# Designing a minibinder for 6-phospho-3-hexuloisomerase

The target is 6-phospho-3-hexuloisomerase from Methanobacteriales.

Target sequence: MYLNETIEKIIEHTQNVVKRIKEEYQNLDKILNLLAKSKSIFILGSGRSKLVGEAFAMRLAQLRLNVHVIGDSTTISPKKKDLIIVISSSGSTSCIVKETQRLKDKGAKIIGVTANAESELAKGLSEAIIDVGPWRDYNKAISEGNQTDEVPLGTLYEDTSLLILDGIIYELMKKMGKKEKDLAEAHY

Starting binder: SPAPFSGEASMETVKAYMVAFFSRALGLSSDELAERFDRLFGADDDEYEAEEIAVMFERFELILRQ

In silico complex, binder last:
């Protein structure tokens, strides 16, 4: 049954990412500190990655942090040292990389959520990354005739990103002295 | 309320100010405050403007009142 095989693969991948994050605690601590000290936080992503970013933004707003999703009708321009959370599984999405570069040039701080630690987003633009890899080239796998892909590769990384970012919300709650009731009061 | 800064201040300067402020205002140990500050914001080599310092001040005060 493809349903359970797909879900089991996503769970396995997420468990491996969680293990790596635990082993790299200093990187997580850096990310949490940036979230806690930044005046404003901006979310950048496209497609399903934008939806993942919006879920994260909703939780950040419920913690009463100042958060904006780039491309919304009320979006203000990021300023020097504002934090940008950029979600791109490949780390090479053309419009995302171009916009991220523009914001970095204005002095924004970049955290990349990406499966590709070798990408432009990860190596050239981000001050720290949430690595949801390892990256597998979806287009190459298809072109080689491998039709038994149990998970659409985008879905794999996007689902993992959603879960990891929810875990980061909980860590941020603890770091900032917020309680479960603070989320409940702001619940939509 | 945050201190007036005419320019940017280092994280070390922001920390020293807030530790001194809350040690006096709340009667708390300076060593405990410094540890809590570092746990919340970490250390870095950046400089901060008044608006950023005001945000950090409010967030630090909030955690100290718990």
């Amino acid at each position: 049954m493809y349903l359970n095989e797909t879900i089991e693969k996503i769970i396995e991948h997420t468990q491996n990412v969680v293990k790596r994050i635990k082993e790299e605690y200093q990187n997580l601590d850096k990310i949490l500190n940036l979230l806690a000290k930044s005046k404003s936080i901006f979310i950048l992503g496209s497609g399903r990655s934008k939806l993942v970013g919006e879920a994260f933004a909703m939780r950040l707003a419920q913690l009463r942090l100042n958060v904006h999703v780039i491309g919304d009708s009320t979006t203000i321009s990021p300023k020097k040292k504002d934090l940008i959370i950029v979600i791109s599984s490949s780390g090479s999405t053309s419009c995302i990389v171009k916009e991220t570069q523009r914001l970095k040039d204005k002095g924004a701080k970049i955290i990349g959520v990406t499966a590709n630690a070798e990408s432009e987003l990860a190596k050239g633009l981000s001050e720290a990354i949430i690595d949801v890899g390892p990256w597998r080239d979806y287009n190459k796998a298809i072109s080689e005739g491998n039709q038994t892909d149990e998970v659409p590769l985008g879905t794999l990384y996007e689902d993992t990103s959603l879960l990891i970012l929810d875990g980061i919300i909980y860590e941020l709650m603890k770091k900032m002295g917020k309680k479960e009731k603070d989320l409940a009061e702001a619940h939509y | 309320s945050p201190a007036p800064f005419s320019g940017e201040a280092s994280m070390e300067t922001v920390k020293a100010y807030m530790v001194a402020f809350f040690s006096r205002a709340l009667g708390l140990s300076s060593d405990e405050l410094a540890e809590r500050f570092d746990r919340l914001f970490g250390a870095d080599d950046d400089e901060y403007e008044a608006e950023e310092i005001a945000v950090m001040f409010e967030r630090f005060e909030l955690i100290l009142r718990q």

All structures and binding effects described here are computed predictions rather than laboratory measurements.

## The loop before helix 3 and the helix's far end

Step 1 is Glu47Asp, at a binder loop residue that makes a backbone hydrogen bond with target Lys81. With this mutation, the binder is predicted to bind as before. Asp47 keeps the bond, which may explain why a shorter side chain matters little, although binder Leu40 loses its packing on target Met176. The starting design remains the current lead.

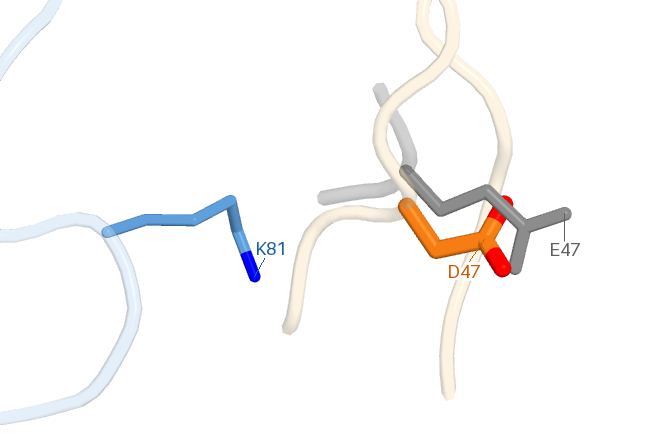
Glu47Asp beside target Lys81, with the old side chain gray, the new one orange and target residues blue. Here and below, any dashes link polar atoms that lie close in one sampled model; the description keeps to bonds found in a majority of the models.

Step 2 is Ile63Leu, in helix 3, where isoleucine packs on target Met176. Predicted binding surpasses that of the current lead, and the mutation is kept. Leu63 only grazes target Lys175, Met176 and Gly177, so contacts do not explain the gain. Leucine generally suits a helix better than β-branched isoleucine, which may contribute.

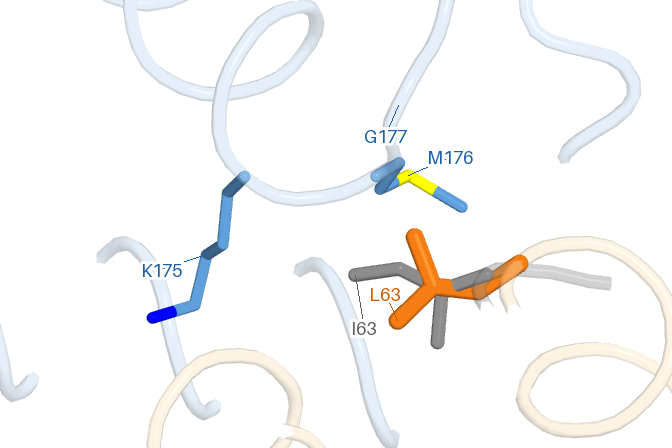
Ile63Leu near target Lys175, Met176 and Gly177.

## Helix 2 and the contacts along helix 3

Step 3 is Arg39Met/Glu51Pro. Arg39, in helix 2, has a backbone hydrogen bond to target Lys175, while Glu51, in helix 3, packs and forms a salt bridge with target Lys39. Modelled binding is on par with the current lead, which stays. Pro51 keeps the packing but loses the bridge. Met39 adds a backbone bond to target Asn33, and binder Leu40, Phe41 and Glu52 also gain contacts, perhaps offsetting the loss.

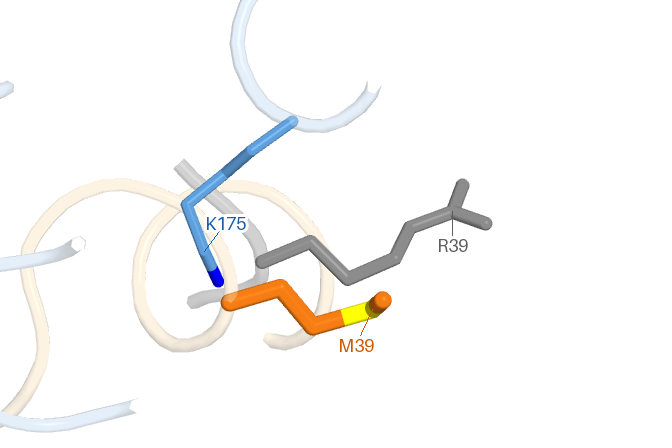
Arg39Met beside target Lys175.

Step 4 is Glu51Asp/Gln66Asp. Glu51 pairs with target Lys39, and the terminal Gln66 rests on target Gly177. In a word, the prediction is neutral, and neither mutation is kept. Asp51 preserves both packing and salt bridge, suggesting that either acid can reach the lysine. Asp66 makes only glancing contact with Gly177.

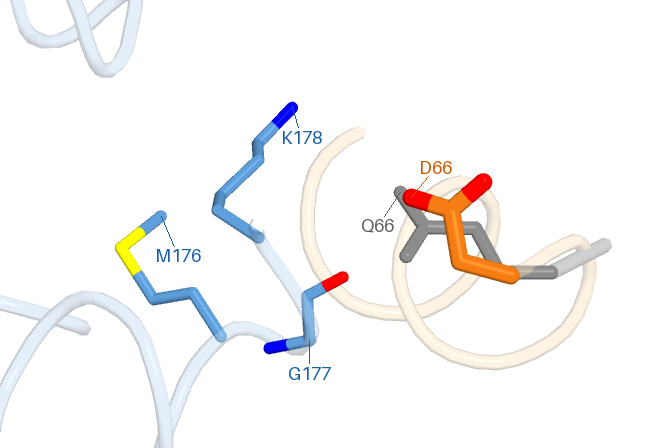
Gln66Asp near target Met176, Gly177 and Lys178.

Step 5 is Phe21Tyr/Arg39Asn. Phe21, in helix 1, has no consistent target contact, and Arg39 has its backbone bond to target Lys175. Engagement with the target is predicted to strengthen, making this the current lead. Tyr21 stays off the interface. Asn39 makes backbone bonds with target Asn33 and Lys175, while binder Leu40 gains a backbone bond to Asn33 and packing on target Ala36. Helix 2 may be better seated, but similar contacts brought no net gain in step 3, and neither mutation can be credited alone.

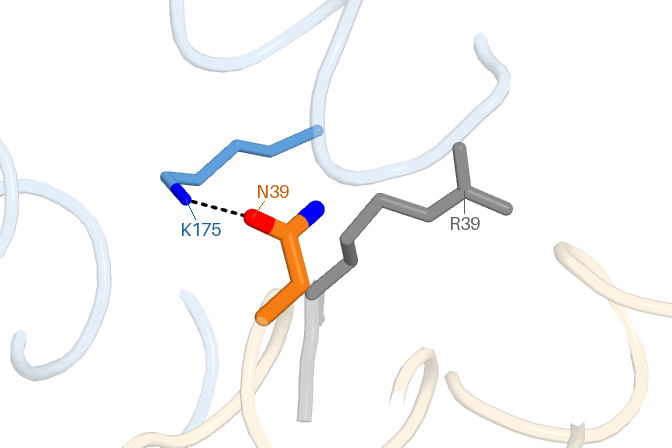
Arg39Asn beside target Lys175.

Step 6 is Arg59Leu, in helix 3. The arginine hydrogen-bonds to the backbone of target Ala36 and Ser38 and packs on target Leu65 and Met176. Predicted affinity falls far below that of the current lead, and the mutation is dropped. No reliable bound arrangement emerges. Arginine's long side chain can deliver hydrogen-bond donors to backbone carbonyls at the end of a target helix, and leucine, being shorter and nonpolar, presumably leaves them unpartnered.

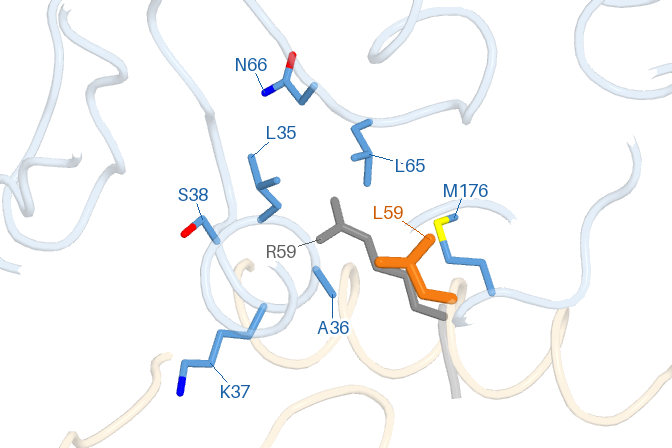
Arg59Leu among target residues including Ala36, Ser38, Leu65 and Met176.

Step 7 is Glu8Ala/Asn39Leu/Leu40Ser. Glu8, in a loop, forms a salt bridge with target Lys80. Asn39 and Leu40 make backbone bonds with target Asn33, Asn39 also with Lys175, and Leu40 packs on target Ala36, Lys175 and Met176. With these mutations, the binder is expected to bind far more loosely, so the current lead stands. The model cannot place the variant with confidence. Small, polar serine is a plausible cause, since it cannot replace leucine's hydrophobic packing, but it is not tested alone.

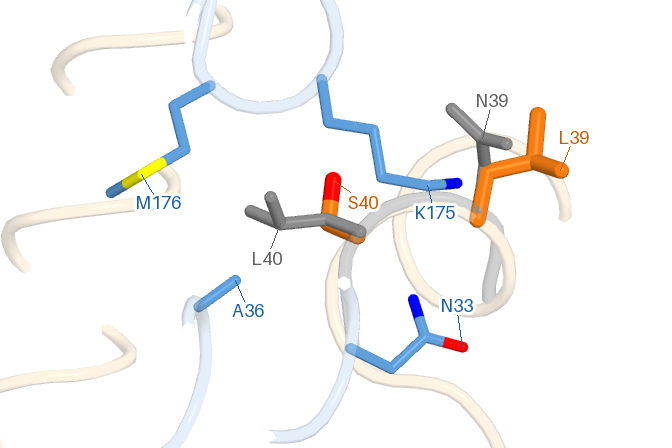
Leu40Ser and Asn39Leu overlaid on the current lead's pose, with target Asn33, Ala36, Lys175 and Met176.

## The target's lysines and the surface around them

Step 8 is Asp44Glu/Glu51Lys/Arg59Tyr. Asp44, in the loop after helix 2, forms a salt bridge with target Lys37. Glu51 pairs with target Lys39, and Arg59 bonds to the backbone of target Ala36 and Ser38. Computed binding trails the current lead by a wide margin, and the variant is discarded. Its position on the target is uncertain. Losing Arg59 might suffice, given step 6, and Lys51 would also bring a positive charge up against a target lysine.

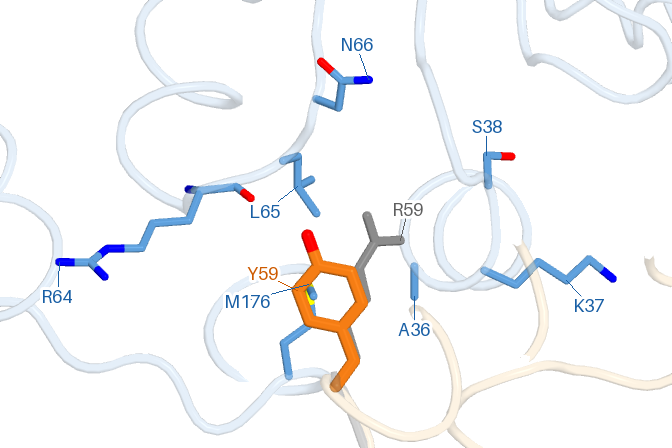
Arg59Tyr overlaid on the current lead's pose, with target residues including Ala36, Ser38, Leu65 and Met176.

Step 9 is Asp44Glu/Gln66His. Asp44 pairs with target Lys37, while Gln66 has no lasting contact in the current lead. Predicted binding is much weaker, and neither mutation is kept. No dependable complex is obtained. Since position 66 contributes so little contact, suspicion falls on Glu44, whose extra methylene could misplace the charge or disturb the loop. An effect of histidine cannot be excluded.

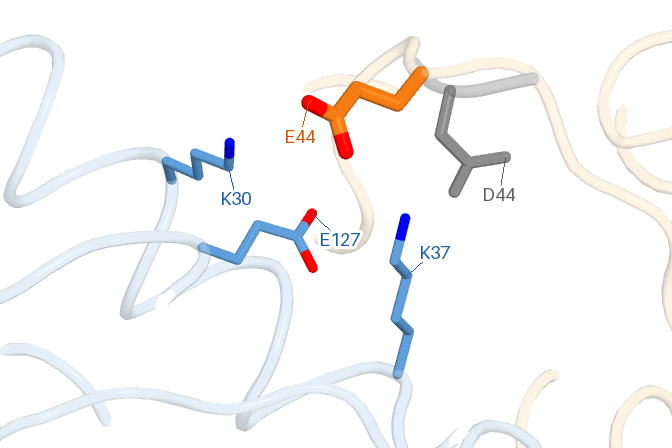
Asp44Glu with target Lys30, Lys37 and Glu127.

Step 10 is Glu8Pro/Asp46Glu/Met56Ile. Glu8 pairs with target Lys80. The loop residue Asp46 packs on target Lys81 and forms a salt bridge with target Lys109, and Met56, in helix 3, packs on target Lys37. The predicted verdict is better, and all three mutations enter the current lead. Glu46 keeps the aspartate's contacts, Pro8 gives up the bridge and Ile56 only brushes Lys37. These contacts do not account for the gain, but they suggest that the Lys80 bridge is dispensable.

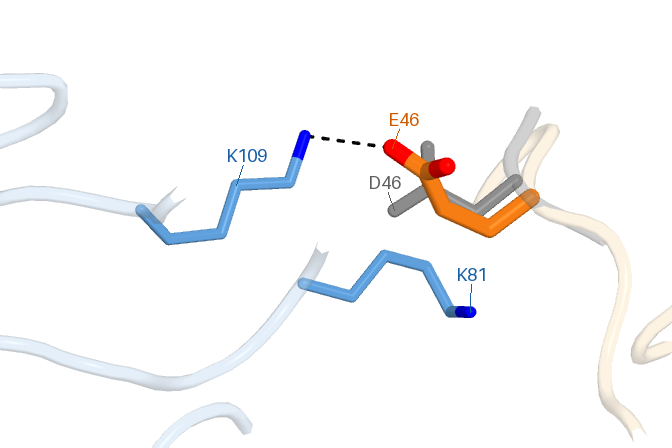
Asp46Glu beside target Lys81 and Lys109.

Step 11 is Glu52Arg/Arg59His. Glu52, in helix 3, packs on target Lys39 and forms a salt bridge with target Lys81. Arg59 bonds to the backbone of target Ala36 and Ser38 and packs on target Leu65. Modelled engagement fades sharply, so the current lead is unchanged. The variant finds no convincing placement. Arg52 may be repelled by the lysines, and histidine probably lacks the reach to replace Arg59.

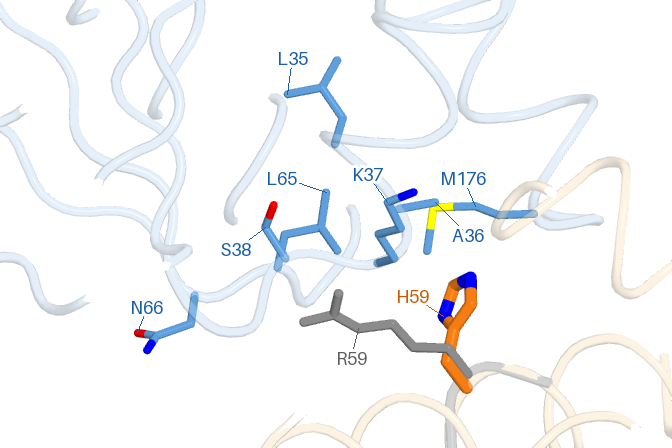
Arg59His overlaid on the current lead's pose, with target residues including Ala36, Ser38, Leu65 and Asn66.

Step 12 is Met11Asp/Gly42His/Arg59His. Met11, in helix 1, lightly touches target Lys37, and the loop residue Gly42 skims target Asn33. Arg59 holds the backbone of target Ala36 and Ser38. Predicted affinity is greatly diminished, and the variant is set aside. Its binding mode is unresolved. Every replacement of Arg59 has accompanied a large loss, so little can be inferred about the other two mutations.

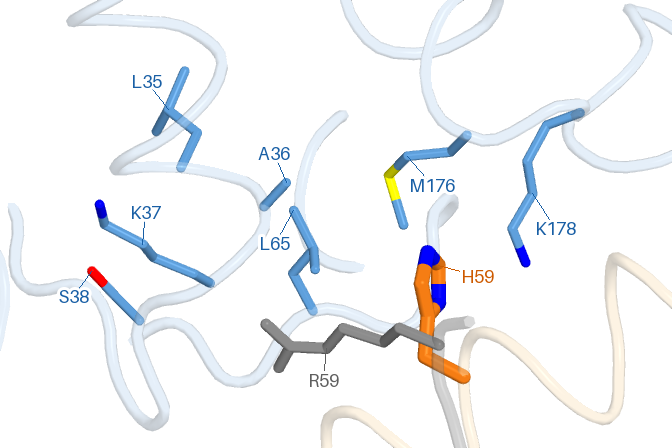
Arg59His overlaid on the current lead's pose, with target residues including Ala36, Ser38, Met176 and Lys178.

Step 13 is Asp44Glu/Tyr48Gln. Asp44 pairs with target Lys37, and Tyr48, in the same loop, packs on target Lys81. Once mutated, the binder is predicted to hold the target far more loosely, and the current lead stays. The model settles on no trustworthy arrangement. Glutamine lacks an aromatic face to lay against the lysine's hydrocarbon stretch. However, Asp44Glu also appears in steps 8 and 9, so it remains a suspect, though never isolated.

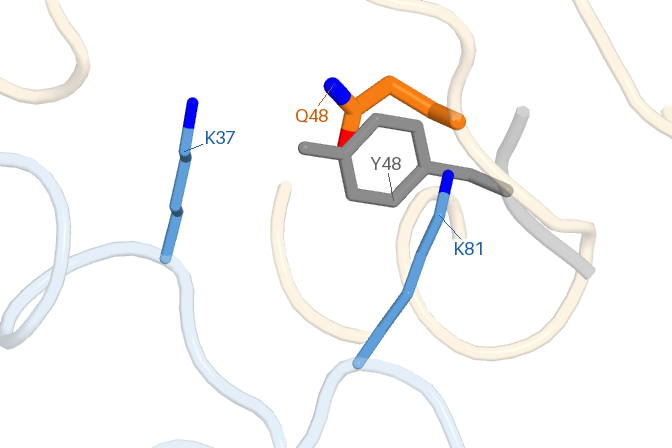
Tyr48Gln with target Lys37 and Lys81.

## Helix 2 and its neighbors

Step 14 is Phe41Pro/Glu47Gln. Phe41, in helix 2, packs on target Ala36 and Lys37 and makes a backbone bond with Lys37. Glu47 has its backbone bond to target Lys81. Computed binding falls well short of the current lead, and both mutations are dropped. The docked geometry is too uncertain to interpret. Proline is the likelier cause, as it removes the aromatic ring, lacks a backbone NH and can distort a helix, whereas position 47 tolerated a change in step 1.

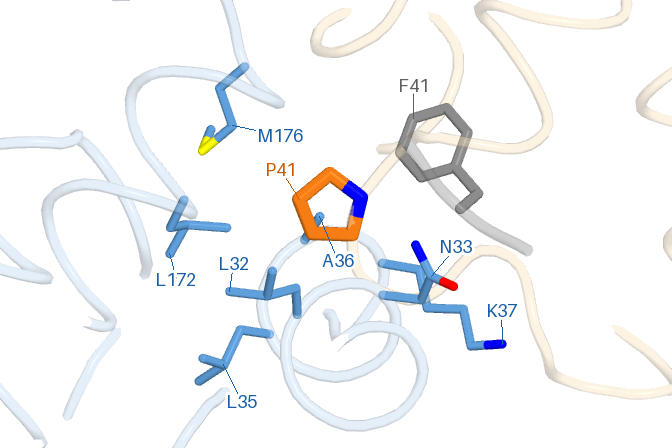
Phe41Pro overlaid on the current lead's pose, with target residues including Asn33, Ala36, Lys37 and Met176.

Step 15 is Leu40Trp. The leucine packs on target Ala36, Lys175 and Met176 and has a backbone bond to target Asn33. Binding is predicted to be much weaker than the current lead's, so leucine stays. Trp40 retains all those contacts, but binder Asn39 loses its backbone bond to Lys175. The bulky indole may nudge helix 2 out of place. Together with step 7, this suggests a site suited to a medium-sized hydrophobic side chain.

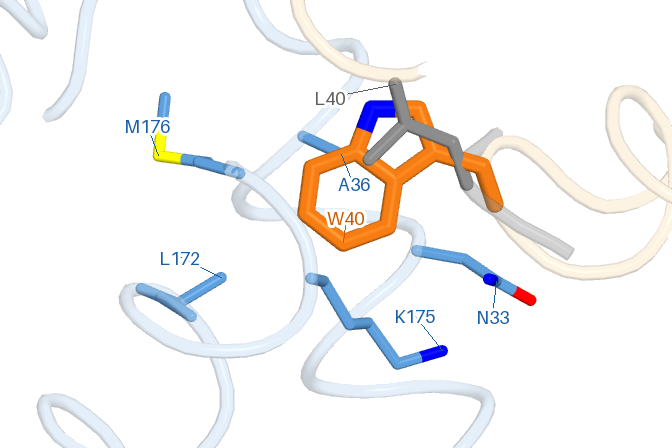
Leu40Trp among target Asn33, Ala36, Leu172, Lys175 and Met176.

Step 16 is Glu35Arg/Glu51Asp. Glu35, in helix 2, has no persistent target contact, while Glu51 packs and pairs with target Lys39. The prediction here is an improvement, and both mutations join the current lead. Arg35 stays off the interface, and Asp51 keeps the glutamate's contacts, leaving the gain unexplained. The pair containing Glu51Asp in step 4 was neutral, which hints at an indirect role for Arg35, but the surrounding sequence has since changed.

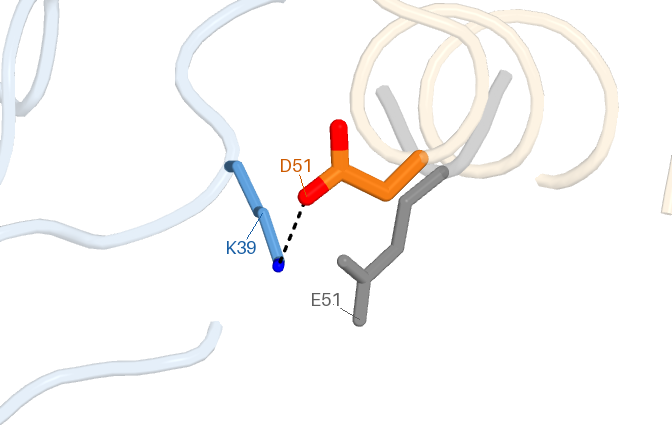
Glu51Asp beside target Lys39.

## The whole interface

The best design is the one from step 16, carrying Glu8Pro/Phe21Tyr/Glu35Arg/Arg39Asn/Asp46Glu/Glu51Asp/Met56Ile/Ile63Leu. It is predicted to bind far better than the starting design, and its interface is modelled with confidence.

Final binder: SPAPFSGPASMETVKAYMVAYFSRALGLSSDELARRFDNLFGADDEEYEADEIAVIFERFELLLRQ

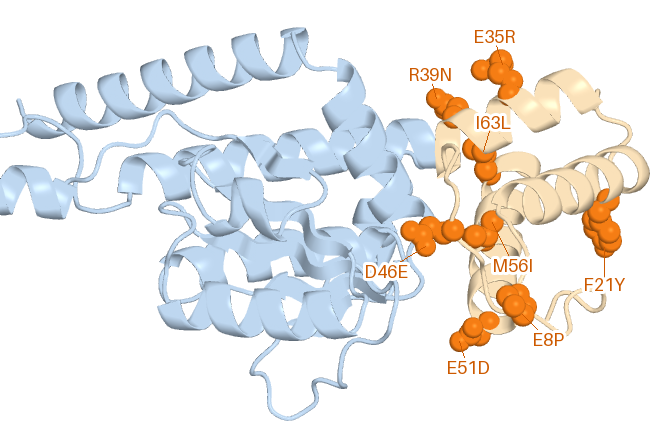
The final complex, with the target pale blue, the binder pale orange and side chains that differ from the start as orange spheres.

The predictions favor arginine at binder position 59, reaching the backbone of target Ala36 and Ser38. In helix 2 they favor leucine at 40 and the aromatic Phe41, packed around target Ala36, Lys37 and Met176, with backbone bonds from positions 39 to 41 intact. In the final model, binder Asn39 adds a further hydrogen bond to target Lys175, and Leu63 packs on target Met176.

The target's lysines are best met by acids: binder Asp44 with Lys37, Glu46 with Lys109, Asp51 with Lys39 and Glu52 with Lys81, on which binder Tyr48 also packs. Positions 46, 47 and 51 appear to accept either acid.

The clearest predicted penalties come from leucine at 59 and tryptophan at 40, each tested alone. Evidence from combined mutations also argues against other replacements of Arg59, serine at 40, proline at 41, glutamate at 44 and positive charges at 51 or 52.